# Designing a nanobody against glycine betaine monooxygenase reductase

The target is the reductase subunit (bmoB) of glycine betaine monooxygenase from Chromohalobacter israelensis.

Target sequence: MTQNFFNPVTTQTWTNGRHNVRCVKVIQETWDVRTFCFMADQPVLFFFKPGQFVTLELEIDGEAVMRSYTISSSPSVPYSFSITVKRLPDGRVSNWLHENLQVGSELVVHGPVGDFNVIDYPADKVLMLSGGVGVTPLMSMTRWFFDTNANVDLQFVHSARTPRDIIFHRELEHIFSRIPDFRLHIVCERGDESGEPWAGFRGYLAQAMLELMVPDYLEREIFCCGPTPYMKAVKQVLKSNGFDMSHYHEESFGATPADVRADVEELAEQAEAEMEAVDTADMLQVEFSNSGKSIRIMPEETVHAAAAKLGLHIPKACGMGICGTCKVKKLAGEVTMEHNGGITEEDEADGYILSCCSTPKSHVAIEF

Starting nanobody: EVQLVESGGRLVRTGGSLRLSCAASGFTFDYYSMGWFRQAPGKEREVVAAISSEGGYTWHADFVKGRFTISRDNAKNTVYLQMNSLKPEDTAVYYCAREDSYYFGESDYWGQGTQVTVSS

The target site combines basic residues (R67, K86, R161, R190, K232), acidic ones (D90, E189) and nonpolar surfaces around L88, V133 and P229.

Nothing here is measured: all structures and effects on binding are computed. Substitutions are made in the template, the best binder so far. Numbering is sequential along each chain, not by an antibody scheme.

## 1. Position 107

What does S107->Y do at a CDR3 position with no lasting target contact?

Result: The modelled interaction gets far weaker, with no reliable binding arrangement. The bulky ring may disturb the loop in this background. The starting design remains the template.

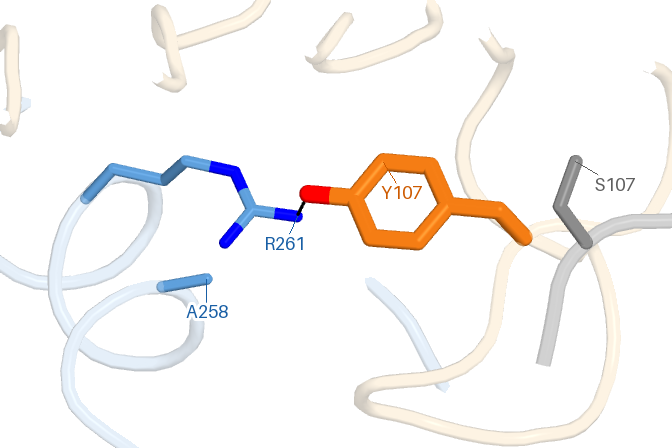
S107->Y with target A258 and R261; old side chains are gray, new ones orange and target residues blue. These views use one predicted model apiece and draw its polar contacts as dashes; the description keeps to bonds found in a majority of the models.

## 2. CDR2 and CDR3

What follows from A50->D, S101->D, Y102->E, S107->Y and Y109->H? Binder A50 meets target P229, and Y102 contacts target V133, T136 and F253. The others make little or no contact.

Result: Predicted binding improves greatly, and this variant becomes the template. The binder shifts: D50 and D101 form salt bridges with target K232 and K86 respectively, E102 hydrogen-bonds to target Y69, and F104 reaches target V133. Acids probably suit this basic surface, though no substitution is isolated. Binder Y107 is now tolerated.

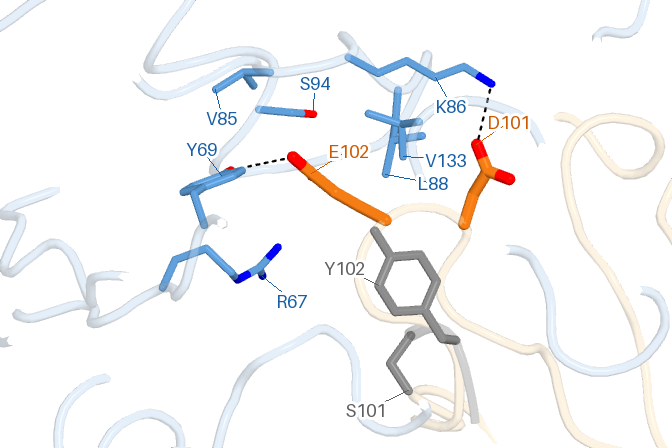
Y102->E and S101->D with target R67, Y69 and K86.

## 3. Positions 31, 33 and 104

How do Y31->E, S33->V and F104->T fare? Binder Y31 rests on target P89, S33 on target P229, and F104 on target V133, G226 and P227.

Result: Predicted binding is about the same, so the template stays. In a shifted pose, E31 pairs with target R161, perhaps offsetting the lost phenylalanine packing.

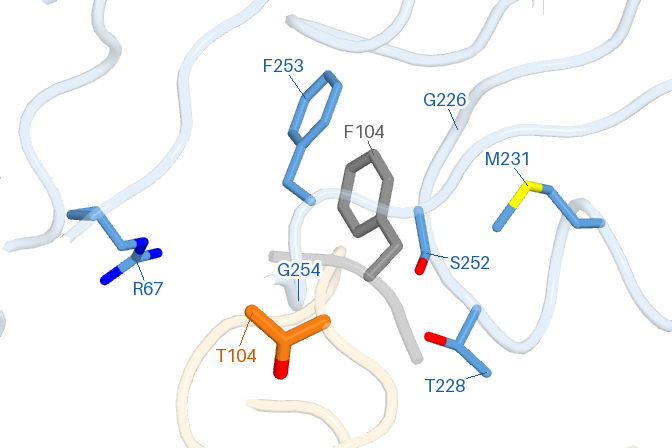
F104->T with target G226, F253 and G254.

## 4. Positions 33 and 101

What about S33->A with D101->T? Binder S33 touches target P229, while D101 pairs with target K86 and lies against target L88.

Result: The pair is predicted to impair binding and is dropped. Binder A33 keeps its contact, but T101 loses the salt bridge and F104 leaves target V133. Either loss could contribute.

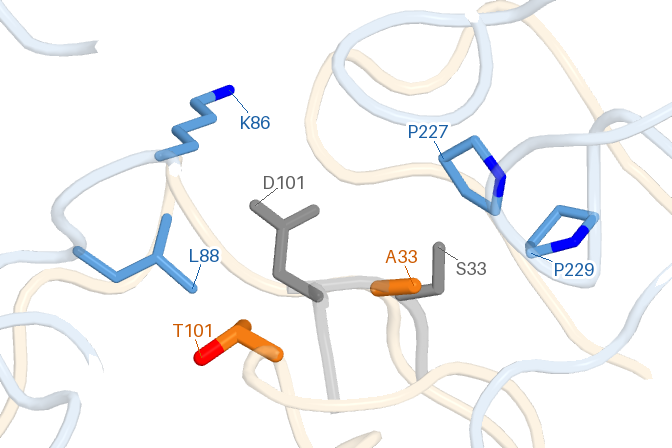
D101->T and S33->A with target K86, L88 and P229.

## 5. Positions 53 and 101

What if S53->D accompanies D101->S? Binder S53 has no steady partner, and D101 pairs with target K86.

Result: The modelled interaction hardly changes, and the template stays. The salt bridge goes and binder D53 sits near the like-charged target E189, while E102 gains contact with target L88. That bridge appears dispensable here.

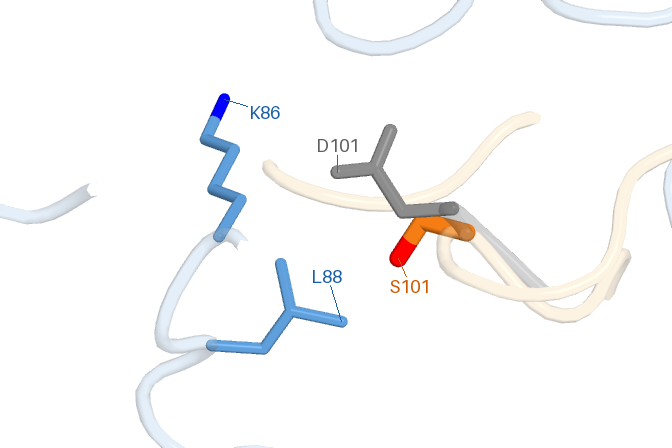
D101->S with target K86 and L88.

## 6. Positions 35, 53 and 101

What happens when G35->S joins S53->D and D101->S? Of the old residues, only D101 engages the target, at K86 and L88.

Result: The modelled interaction gets stronger, and all three substitutions enter the template. Binder D53 now pairs with target R161. Only G35->S separates this from variant 5, and S35 has no steady target contact, so it probably acts indirectly, perhaps by positioning the loops.

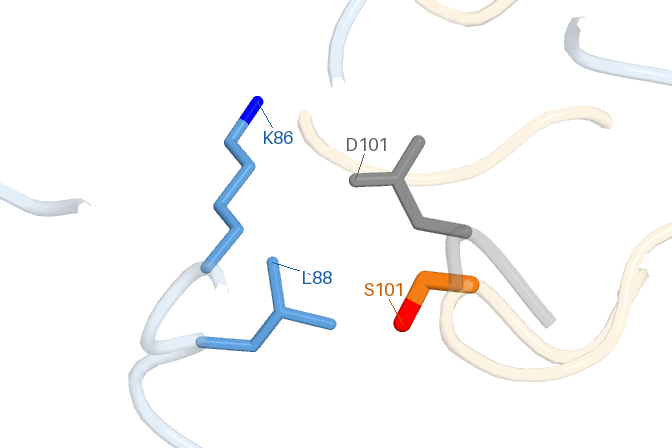
D101->S beside target K86 and L88.

## 7. Positions 53–55, 102 and 103

How do D53->W, E54->D, G55->S, E102->D and Y103->H act together? Binder D53 and E54 pair with target R161, E54 also with target R190, and G55 is free. Binder E102 contacts target R67 and Y69; Y103 contacts target R67, S68 and F253.

Result: This set is predicted to improve binding and is carried forward. Binder W53 lies against target R161 and R190 and hydrogen-bonds to target E189, while D54 bonds to target Y204. The two CDR3 positions keep their partners, so the gain may come from CDR2, where a ring can stack on arginines without repelling a nearby acid.

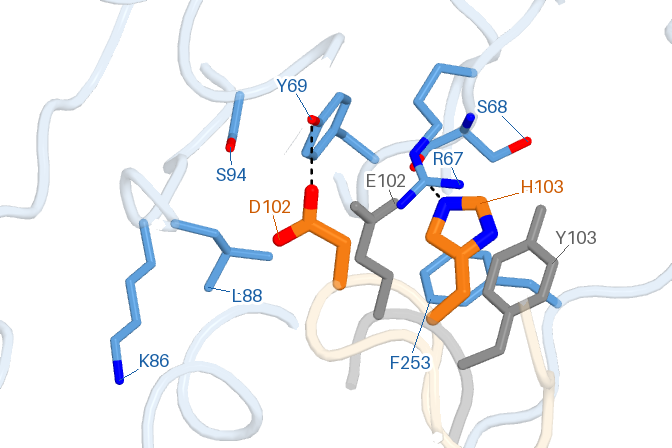
E102->D and Y103->H with target R67, S68, Y69 and F253.

## 8. Positions 33 and 102

Do S33->T and D102->E matter? Binder S33 touches target P229, and D102 engages target R67 and Y69.

Result: Predicted binding holds level, and the template stays. Both residues keep their partners, as expected of conservative substitutions. Binder E102 also reaches target L88, while E99 leaves target P227.

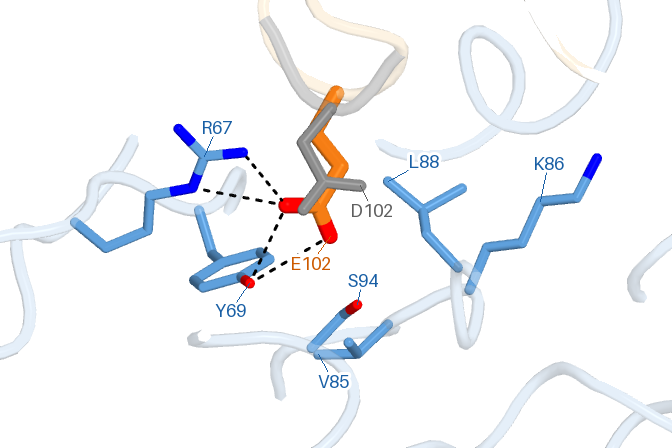
D102->E with target R67, Y69 and L88.

## 9. All three loops

What comes of Y32->K, W59->L, E99->Q, H103->G and E106->T? Binder Y32, E99 and H103 hydrogen-bond to target D90, T228 and S68 respectively. Binder W59 rests on target K232, and E106 grazes target F253 and G254.

Result: The modelled interaction gets much weaker, and the variant is discarded. It cannot be placed reliably. Disturbing several hydrogen bonds and removing three rings at once may explain this.

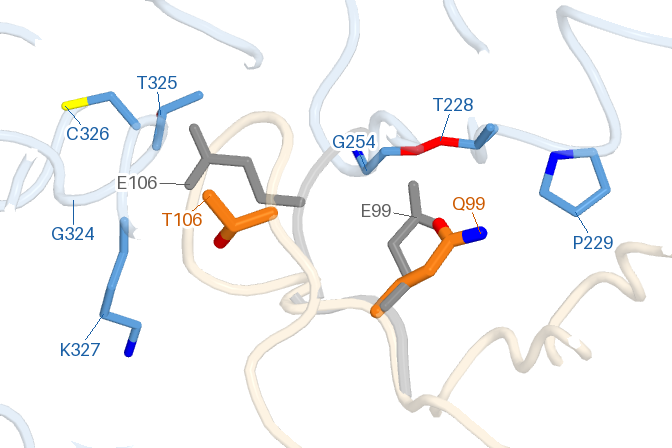
E99->Q and E106->T with target T228, P229 and G254.

## 10. Positions 55 and 102

What is the effect of S55->T with D102->E? Binder S55 has no steady partner; D102 engages target R67 and Y69.

Result: Predicted binding is impaired, so the template stays. Binder E102 makes the same contacts as in variant 8, casting suspicion on T55. Its branched side chain might strain the loop, but the contacts offer no explanation.

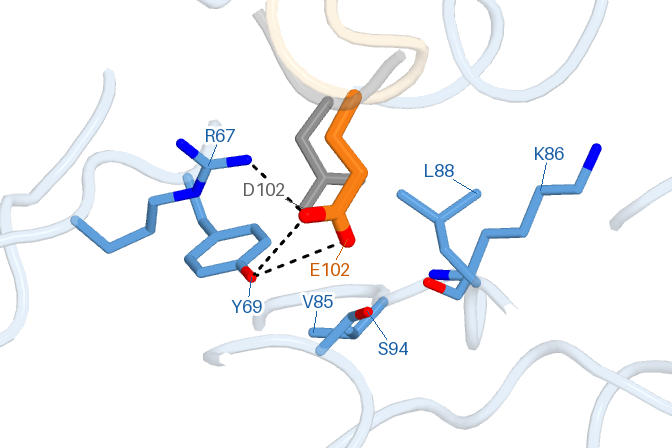
D102->E near target R67, Y69 and L88.

## 11. Positions 30 and 102

How does D30->E combine with D102->E? Binder D30 brushes target R161, and D102 contacts target R67 and Y69.

Result: No real change in binding is predicted, and neither substitution is kept. Both longer acids retain the same partners, so the extra reach seems to add little.

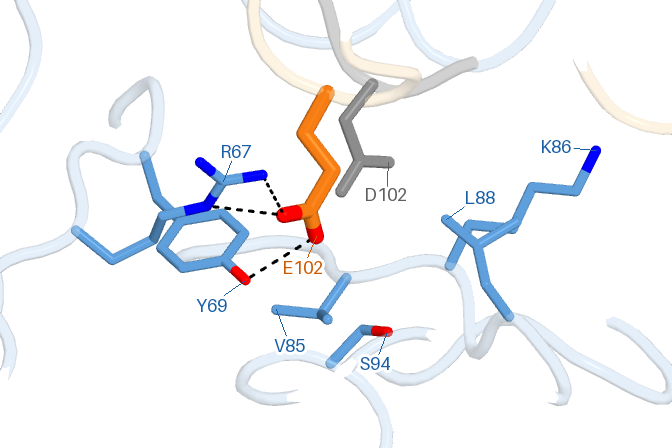
D102->E beside target R67 and Y69.

## 12. Positions 27, 53, 58, 102 and 106

What do F27->R, W53->Y, T58->V, D102->E and E106->D bring? Binder F27 touches target D90; W53, target R161, E189 and R190; and D102, target R67 and Y69. The other two make little or no contact.

Result: The modelled interaction gets slightly stronger, giving a new template. Binder Y53 preserves the tryptophan's contacts, E102 adds a hydrogen bond to the backbone of target K86, and T28 engages target D90 as R27 lets go. These gains may just outweigh binder D54 losing its salt bridge to target R190.

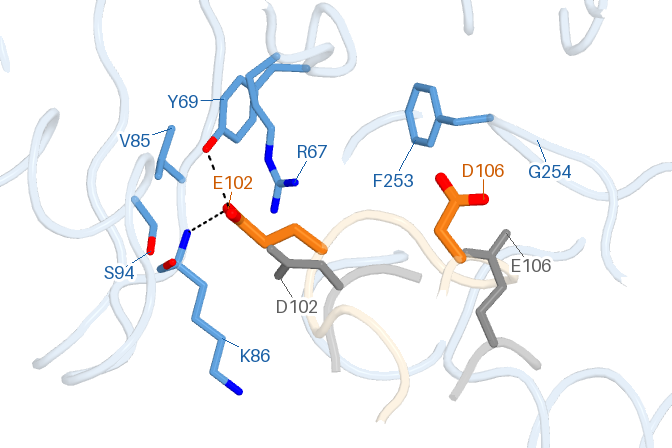
D102->E and E106->D with target R67, Y69, K86 and F253.

## 13. Positions 50 and 59

What changes with D50->I and W59->Q? Both old residues meet target K232, the acid through charge and the ring through packing.

Result: Predicted binding is much the same, and the template stays. Both new residues rest against target P229 and K232, and Q59 hydrogen-bonds to that proline's backbone, plausibly compensating for the lost salt bridge.

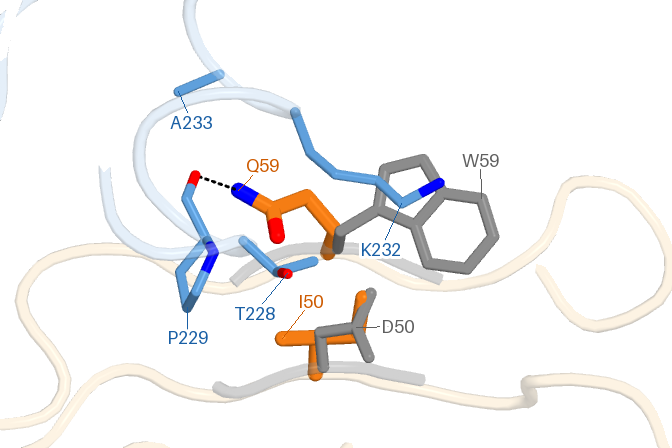
D50->I and W59->Q with target P229 and K232.

## 14. Position 101

What does S101->A do where the serine lies against target L88?

Result: It is predicted to improve binding slightly and joins the template. Alanine keeps the contact, and binder Y31 gains packing against target K86 and R161. A leucine neighbour probably prefers a methyl group to a polar hydroxyl.

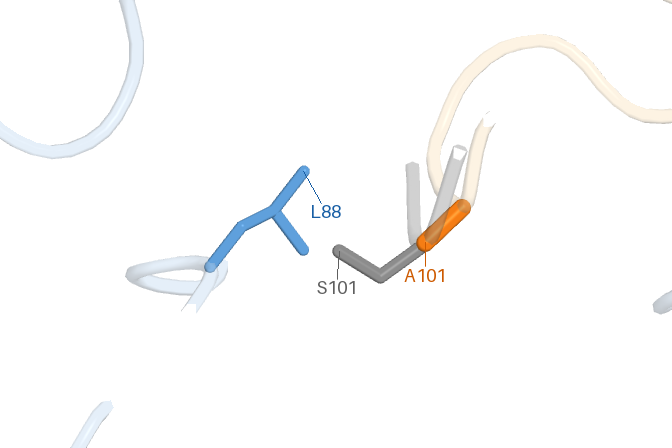
S101->A with target L88.

## 15. Positions 31, 99 and 102

How does the binder respond to Y31->Q, E99->V and E102->Y? Its Y31 contacts target K86, L88, P89 and R161, E99 hydrogen-bonds to target T228, and E102 engages target R67 and Y69.

Result: Predicted binding is severely impaired, with no dependable placement, so the template stays. Valine cannot make the glutamate's hydrogen bonds, and tyrosine cannot form a salt bridge. Variant 9 also replaces binder E99, which suggests its importance without isolating it.

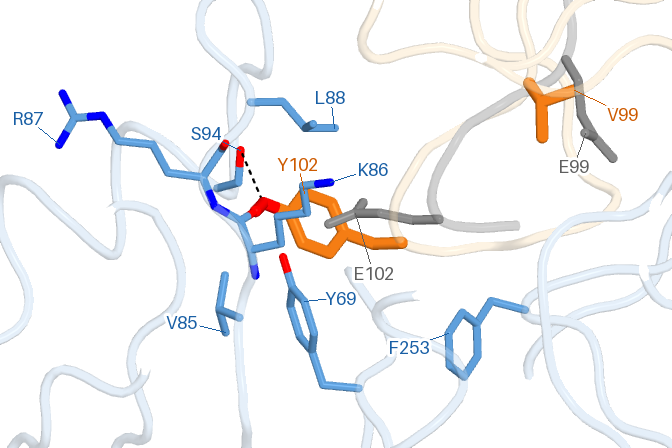
E102->Y and E99->V with target Y69, K86 and L88.

## 16. Position 57

What follows from Y57->M? The tyrosine lies against target Y204, P229, Y230 and A233 and hydrogen-bonds to the backbone of target L205.

Result: The modelled interaction is essentially unchanged, and the template stays. Methionine still covers target Y204, P229 and Y230, suggesting that nonpolar packing matters more here than the hydrogen bond.

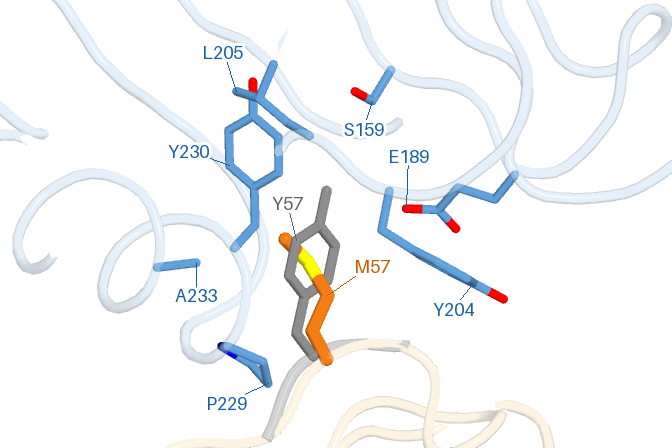
Y57->M with target Y204, L205, P229 and Y230.

## What does this target want from a binder?

Variant 14 is the best design, predicted to bind far more strongly than the start, with a confidently modelled interface.

Final sequence: EVQLVESGGRLVRTGGSLRLSCAASGRTFDYYSMSWFRQAPGKEREVVADISYDSGYVWHADFVKGRFTISRDNAKNTVYLQMNSLKPEDTAVYYCAREDAEHFGDYDHWGQGTQVTVSS

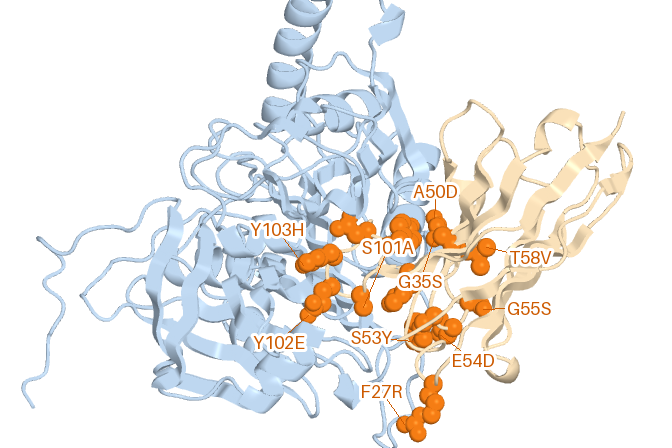
The final complex, with the target pale blue, the binder pale orange and side chains that differ from the start as orange spheres.

In the binder's CDR3, the predictions favor keeping E99 against target T228, acids at 100 and 102 facing target R67, and R98 paired with target D90. Either acid serves at 102. Alanine at 101 suits target L88, while H103 covers target S68 and F253, and F104 covers target V133.

In the other loops, they favor an aromatic residue at 53 against target R161 and R190, a large nonpolar side chain at 57 beside target P229, and serine at 35 away from the interface. Binder Y31 and Y32 hold the target's K86–D90 stretch. Target K232 accepts either a salt bridge or packing from binder position 50.

The predictions argue against replacing several hydrogen-bonding or charged anchors together, especially sets that include binder E99. They also call for care at binder positions with little contact, such as 107, where a bulky ring is tolerated in one background and very costly in another.